# Mutating a minibinder against a DUF2513 protein

The target is a DUF2513 domain-containing protein from Croceicoccus marinus, or possibly one domain of it: MTRDMDTVRSLLLAIAGRSSDQAKEPFNDERFSGDELDFYMPLLSERGLIKTEMFNPLGANNIWLSVRLTWDGHDFLDTIRDDEIWRQTKEGVQKAGGFSLDLLKALAKGLVKKKIETHTGVELDL

The starting design is an 82-residue minibinder: DGVHQFVYDNYVVVRDDRYPGLLVIVYKDGDNFVMYLRIDGREVETRTDDFDALIRALRETMRELGFDEQFKVMEEWLRERQ

Here is the predicted structure of the unmutated complex.
Amino acid sequence: MTRDMDTVRSLLLAIAGRSSDQAKEPFNDERFSGDELDFYMPLLSERGLIKTEMFNPLGANNIWLSVRLTWDGHDFLDTIRDDEIWRQTKEGVQKAGGFSLDLLKALAKGLVKKKIETHTGVELDL
Amino acid sequence: DGVHQFVYDNYVVVRDDRYPGLLVIVYKDGDNFVMYLRIDGREVETRTDDFDALIRALRETMRELGFDEQFKVMEEWLRERQ
Repeated sequence: MTRDMDTVRSLLLAIAGRSSDQAKEPFNDERFSGDELDFYMPLLSERGLIKTEMFNPLGANNIWLSVRLTWDGHDFLDTIRDDEIWRQTKEGVQKAGGFSLDLLKALAKGLVKKKIETHTGVELDL
Repeated sequence: DGVHQFVYDNYVVVRDDRYPGLLVIVYKDGDNFVMYLRIDGREVETRTDDFDALIRALRETMRELGFDEQFKVMEEWLRERQ
């Protein structure tokens, strides 16, 4: 399985859409297979975008007992919520020849900076 | 009450707001019925292909925890997968 930018965004959006009451509920969402969750959840946690509690039944997909976005996860997701920013970010990453979360974050941040500067006329140092 | 039970095709989970370190999971692993219990970092697992033995262990555990209603849901879930 290879990393897909749209799957990352969709998963973060799904996690963000959970209420505080749902934070205690295992993550179970028909849009994502168990294999997808087993691939993406550890990667997103490693990069500090989510925190999760997991149980591994032998011979089966993990159970994601709880999941939430971190502060950094919320900040990142907020930069890519805009469909136009997301489209441009993906285009830039694809032209660079592959998925890199660091590149994705950097491009999204740069595009948001440019949009603010265009609207306000104020140069930002981000 | 602060007891939460979540039922899915492949497992059932019980949690309790009063005891954040408490977790009960039932699932099936091939021909085996599994009950997993975590209490403040201590783990206990019952794994058997004997449905009646698993149900006896689950009933005793859930009764001791005060989860009689949740036991009934778990028993039916396991029976459907027997």

The target site combines strand residues E53, F55, I63 and L65 with two loops, one from K24 to N28 and one from P57 to A60. The binder faces it with side chains mostly from its own strands.

All structures and binding effects here are computed, not measured. Each candidate is built on and compared with the reference, the best design so far, which is initially the starting design.

## Y8F/D17I/I25V

Binder Y8 hydrogen-bonds to target E25 and the P26 backbone, and packs against P26 and N28. Binder D17 forms a salt bridge with target K24, and binder I25 rests on target F55.

Predicted binding is much weaker, with no reliable placement of the binder. Losing a hydroxyl, a charge and some nonpolar bulk could each contribute.

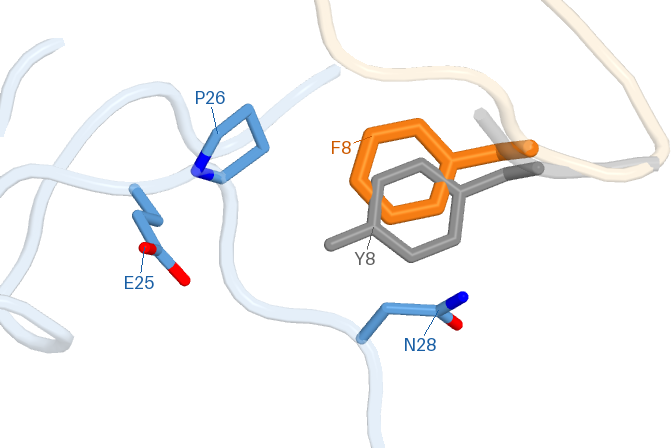
Y8F near target E25, P26 and N28, with the old side chain gray, the new one orange and target residues blue. In every panel, a dashed line is a polar contact in that particular model; the text goes by what most predictions agree on, which may be fewer bonds.

## F6D/R15N/D29V

Binder F6 lies against target K24, E25 and P26, R15 pairs with target E53, and D29 grazes target L58.

The calculation strongly disfavors the candidate and cannot settle on a complex. Aspartate at position 6 may clash in charge with target E25, while asparagine cannot replace the arginine's salt bridge.

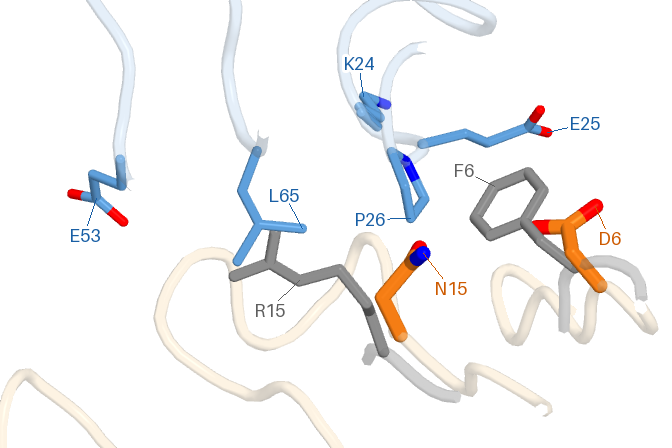
F6D/R15N with target K24, E25, P26, E53 and L65.

## Y11A/R15F/R47F

Binder Y11 packs against target P26 and I63, R15 bridges to target E53, and R47 only brushes target L58.

The predicted effect is strongly negative, and the binding geometry becomes uncertain. Plausibly, alanine leaves a gap where the ring sat and phenylalanine leaves target E53 short of a partner.

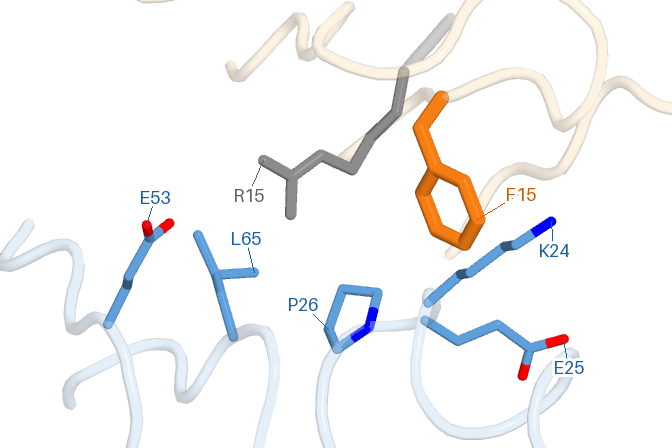
R15F with target K24, E25, P26, E53 and L65.

## Y27E/D29G

Binder Y27 covers target F55 and P57, while D29 sits at the edge of target L58.

The pair is predicted to destabilize the complex greatly, leaving no trustworthy model. Glutamate brings charge to a nonpolar patch, and glycine may loosen the binder's strand.

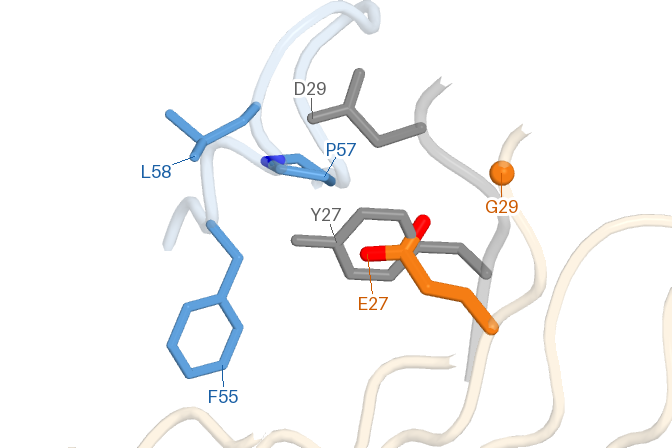
Y27E/D29G with target F55, P57 and L58.

## F6Y/R38L

Binder F6 packs along target K24 to P26, and R38 forms a salt bridge with target E53.

Predicted binding is far weaker, and no clear arrangement emerges. Since tyrosine keeps the ring, the lost arginine charge is the likelier cause, although neither mutation is tested alone.

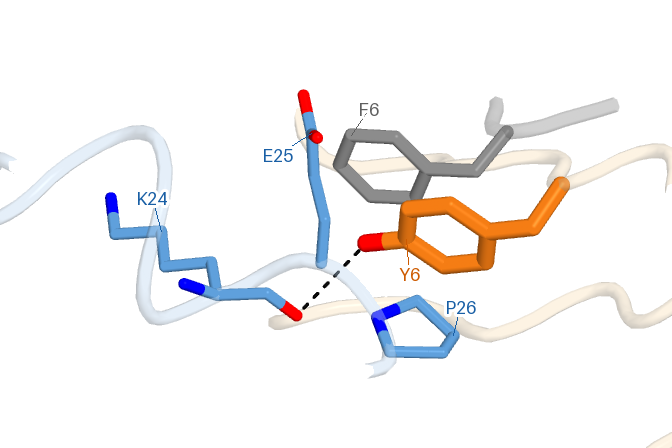
F6Y with target K24, E25 and P26.

## Y8F/Y11R/Y27I

These binder tyrosines span the site: Y8 meets target E25, P26 and N28, Y11 meets P26 and I63, and Y27 meets F55 and P57.

The candidate is heavily disfavored by the calculation, which finds no dependable fit. Removing the hydroxyl of Y8 and the rings of the others probably undermines contacts with both target loops.

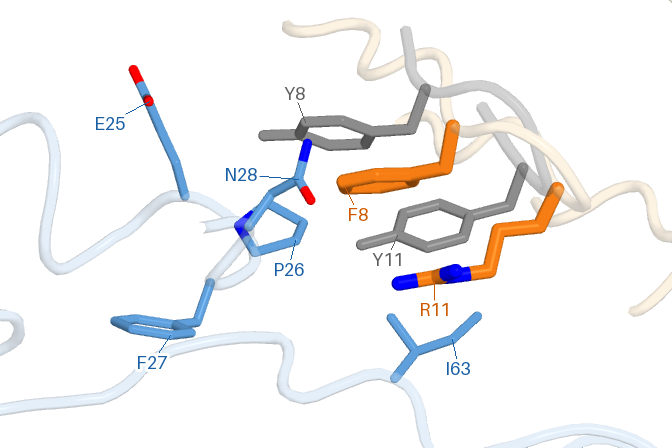
Y8F/Y11R with target E25, P26, F27, N28 and I63.

## Y27N

Binder Y27, which lies on target F55 and P57, now changes alone.

Predicted binding is weaker, and the binder's position is uncertain. Every substitution tried here removes the ring, and this isolated one suggests that the phenylalanine and proline need a broad surface to pack against.

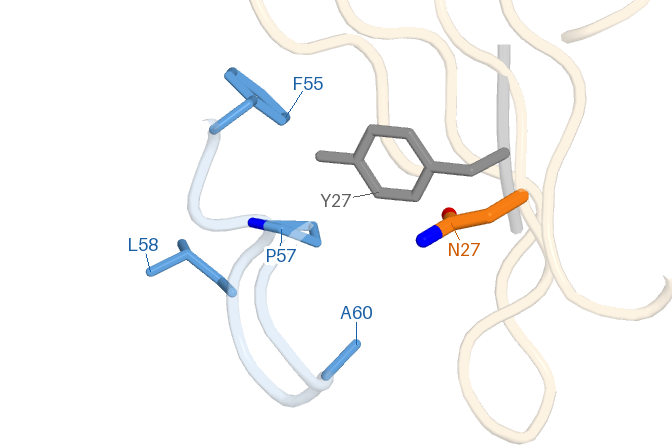
Y27N with target F55, P57, L58 and A60.

## H4Q/A53E

Binder H4 skims target K24, and binder A53, in a helix, has no lasting contact with the target.

The predicted effect is positive, so H4Q/A53E becomes the reference. Neither new side chain holds a contact. Elsewhere, binder Y11 gains a hydrogen bond to target N28, and D17 stops packing on target K24. The benefit may be indirect and cannot be assigned to either mutation.

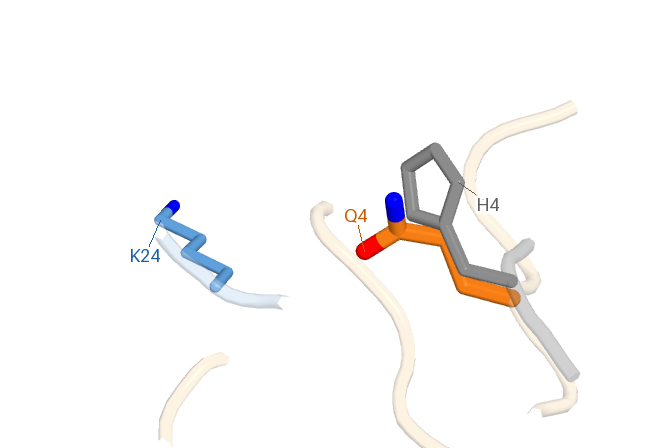
H4Q with target K24.

## Y8Q/N10Y/D17Y

Binder Y8 engages target E25, P26 and N28, N10 lightly touches N28, and D17 now has no persistent contact.

The calculation disfavors this set. Q8 hydrogen-bonds to target N28 but gives up E25 and P26, and neither new tyrosine finds a partner. Binder Y11 also loses its bond to N28, and V13 its packing on P26. A looser hold on this loop is the likely cost.

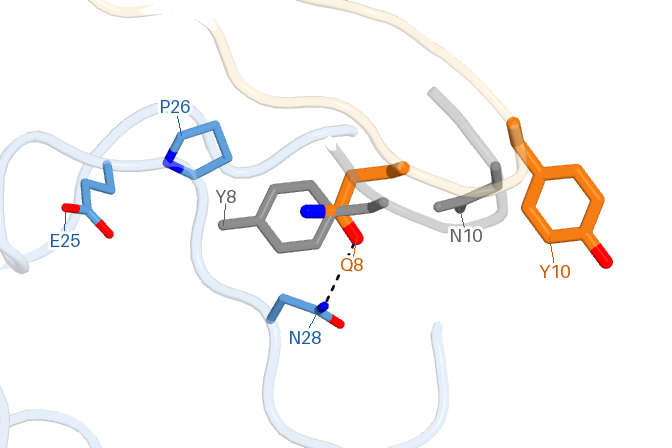
Y8Q/N10Y with target E25, P26 and N28.

## D29V

Binder D29 makes only glancing contact with target L58 and G59.

Predicted binding is much stronger, and D29V joins the reference. Valine packs against target G59. Glycine has no side chain, so a compact nonpolar group may nestle against it without the cost of stripping water from a charge. Valine also suits a strand. Its earlier appearance in F6D/R15N/D29V suggests that harmful companions can mask a useful mutation.

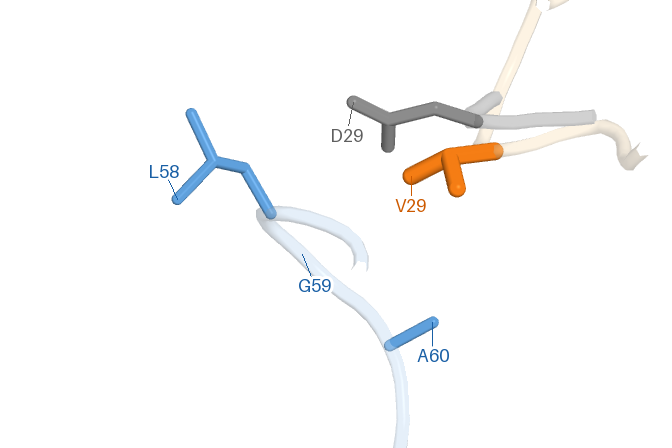
D29V with target L58, G59 and A60.

## Q4E/Y8W/R47Y

Binder Q4 grazes target D21, Y8 holds target E25, P26 and N28, and R47 brushes target L58.

The predicted effect is large and negative. E4 and Y47 make no stable contact, W8 only packs on target N28, and binder Y11 loses its hydrogen bond there. A larger ring apparently cannot reproduce the tyrosine's fit, though the other mutations may share the cost.

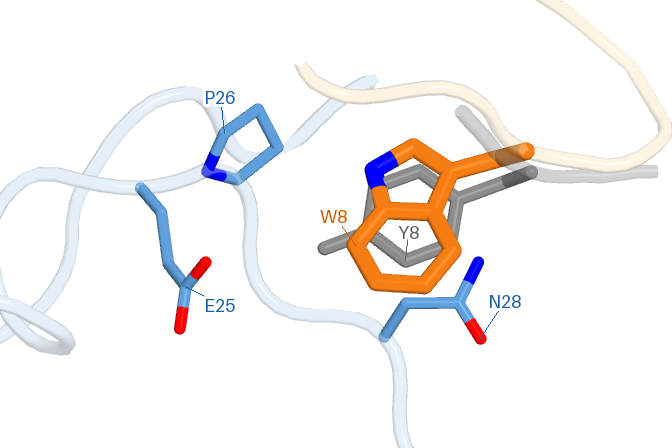
Y8W with target E25, P26 and N28.

## R15E

Binder R15 packs against target K24 and forms a salt bridge with target E53.

Reversing its charge is predicted to destabilize the complex severely, and no convincing binding mode remains. Attraction to target E53 presumably turns into repulsion.

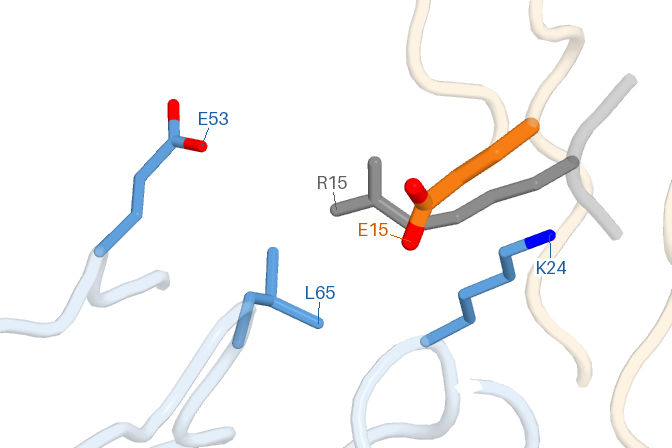
R15E with target K24, E53 and L65.

## F6S/Y8E

Binder F6 rests on target E25 and P26, beside Y8 with its hydrogen bonds to the same residues.

Predicted binding is weaker. S6 touches only P26, E8 packs on and hydrogen-bonds to N28 alone, and binder Y11 loses its bond to N28. The smaller polar side chains probably leave the target loop poorly covered.

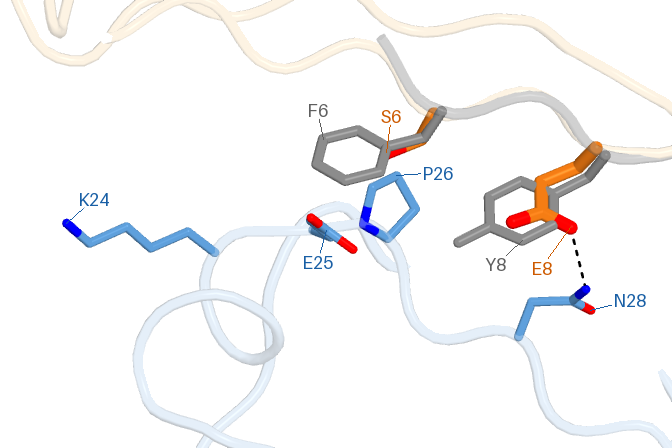
F6S/Y8E with target K24, E25, P26 and N28.

## R47M

Binder R47 has just a fleeting contact with target L58.

The mutation is disfavored by the calculation. Methionine makes no lasting contact, and so small a change does not explain the result. All the replacements tried here are uncharged, so the arginine might help through longer-range electrostatics or within the binder.

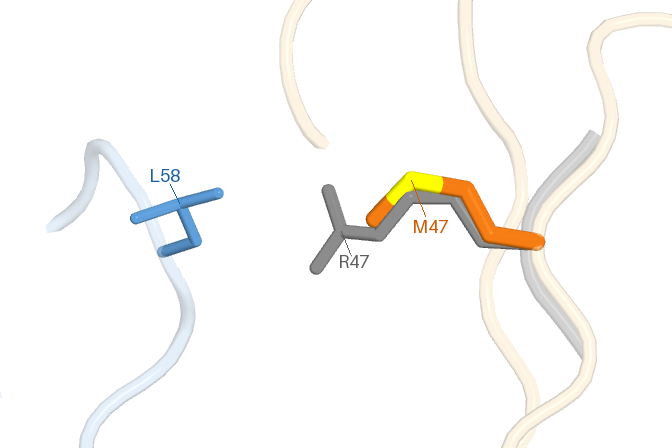
R47M with target L58.

## R15Y

Binder R15 lies against target K24 while pairing with target E53.

Predicted binding is far weaker. The binder adopts a different pose, in which Y15 packs on target F55, P57 and L58 and hydrogen-bonds to the L58 backbone. These new contacts do not compensate, suggesting that the arginine helps fix the binder's orientation.

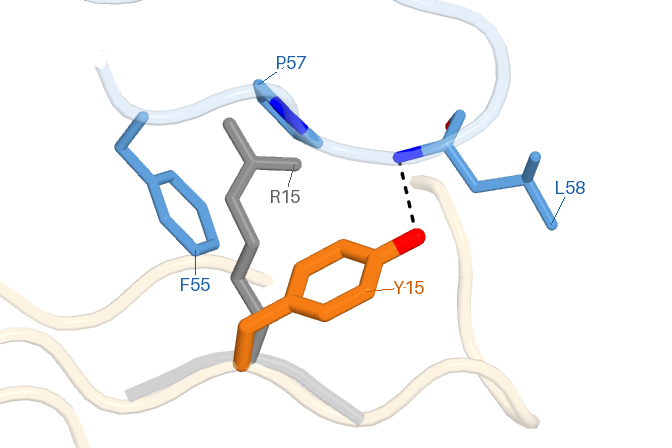
R15Y with target F55, P57 and L58, the old binder laid onto the new pose.

## F6H/R15K/I25L

Binder F6 contacts target E25 and P26, R15 contacts target K24 and E53, and binder I25 contacts target F55.

The predicted effect is strongly negative. H6 and L25 keep their partners, but K15 hydrogen-bonds to the backbone of target K24 and L65 instead of bridging to E53. Binder Y11 loses its bond to target N28. Positive charge alone may be insufficient at position 15, where arginine's reach and forked tip could matter, but the lysine is not tested in isolation.

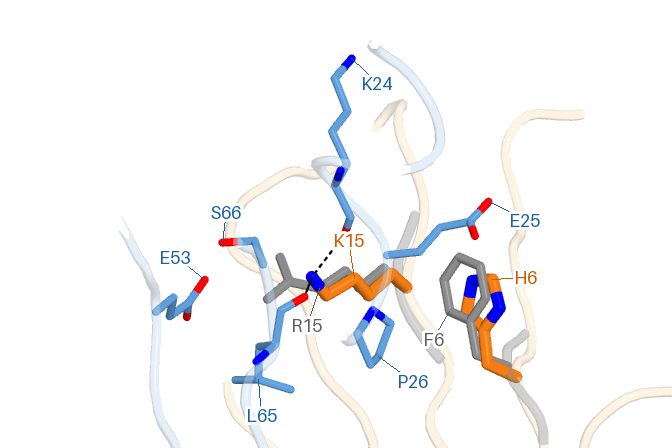
F6H/R15K with target K24, E25, P26, E53, L65 and S66.

## F6W/Y19R/V26L

Binder F6 packs on target E25 and P26, while binder Y19 and V26 have no regular contact with the target.

Together the mutations are predicted to stabilize the complex, and all three enter the reference. W6 reaches target K24 as well as E25 and P26, and binder I25 gains packing on target L65. R19 and L26 stay out of contact. The broader ring is a plausible cause, but indirect effects of the other two cannot be excluded.

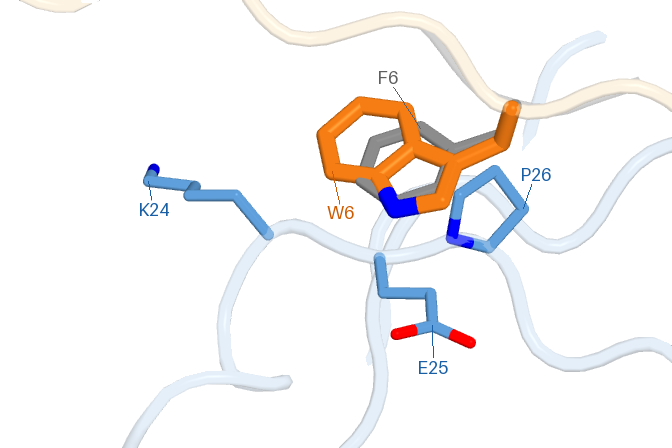
F6W with target K24, E25 and P26.

## I39R

Binder I39 makes no sustained contact with the target.

Predicted binding is essentially unchanged, and the reference stays as it is. R39 also finds no partner. Binder N10 loses a hydrogen bond to target N28, which suggests that this bond contributes little.

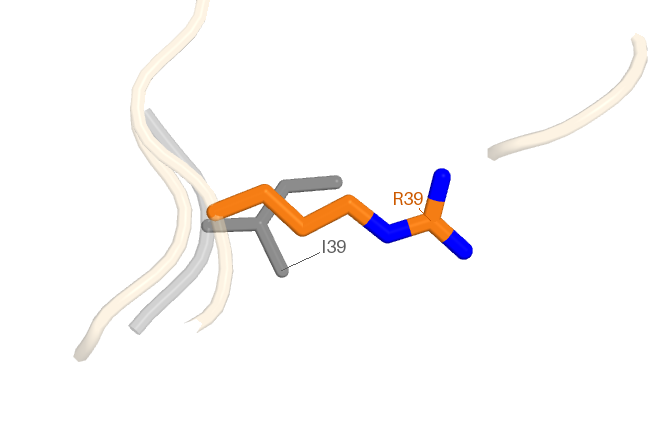
I39R, with no target residue close enough to draw.

## W6H/V29Y/Y36V

Binder W6 covers target K24 to P26, V29 sits on target G59, and Y36 packs on target F55.

The calculation disfavors the combination. Y29 touches both L58 and G59, and V36 still meets F55. Binder Y27 and R38 gain hydrogen bonds to the backbone of target L58 and M54 respectively, and binder E43 packs on F55.

Across the site, however, H6 loses target K24, binder Y8 and V13 lose their respective bond and packing with P26, and N10 loses its bond to N28. Gains around one loop seem not to repay losses at the other.

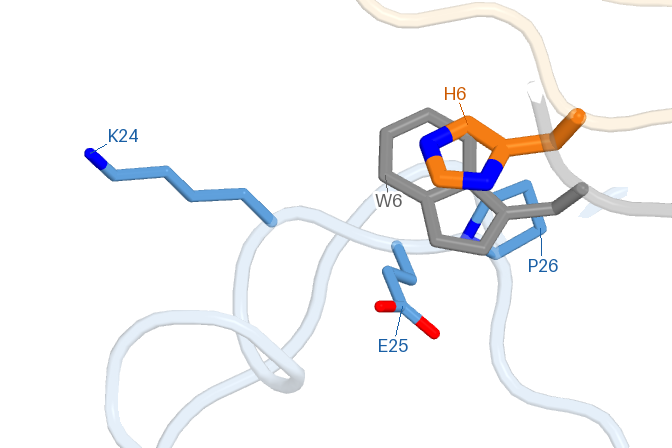
W6H with target K24, E25 and P26.

## The resulting design

The best design carries H4Q/F6W/Y19R/V26L/D29V/A53E. Its predicted binding is much stronger than that of the starting design, and its interface is modelled with confidence.

Its sequence is: DGVQQWVYDNYVVVRDDRRPGLLVILYKVGDNFVMYLRIDGREVETRTDDFDELIRALRETMRELGFDEQFKVMEEWLRERQ

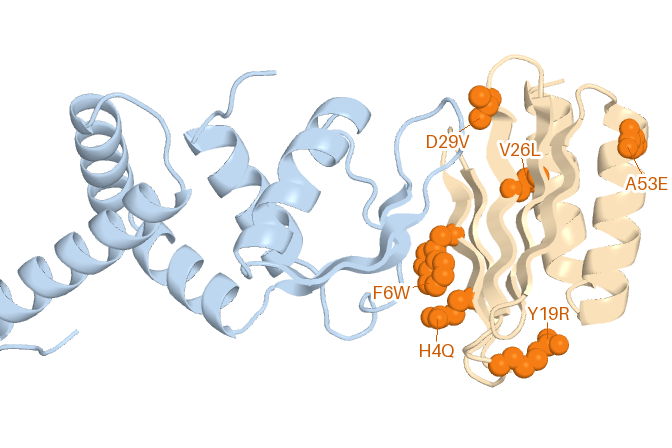
The whole final complex, with the target pale blue, the binder pale orange and side chains that differ from the start as orange spheres.

## What this target wants from a binder

At the target loop around P26, the predictions favor aromatic cover: tryptophan at binder position 6 and tyrosines at 8 and 11, whose hydroxyls allow hydrogen bonds to the P26 backbone and N28. This evidence comes from combined mutations, so the individual contributions are uncertain.

For target F55, P57 and L65, the favored surface is largely nonpolar, built from binder V13, L23, I25, Y27 and Y36. Single mutations support keeping the ring at position 27 and placing valine rather than aspartate at 29, against target G59.

Target E53 is best met by arginines at binder positions 15 and 38. The case is clearest for R15, which is preferred even with the like charge of target K24 nearby. Binder R47 also appears worth keeping despite its marginal contact.

The predictions argue against removing or reversing those charges, replacing the interface rings with small or polar side chains, and adding contacts at one target loop at the expense of the other.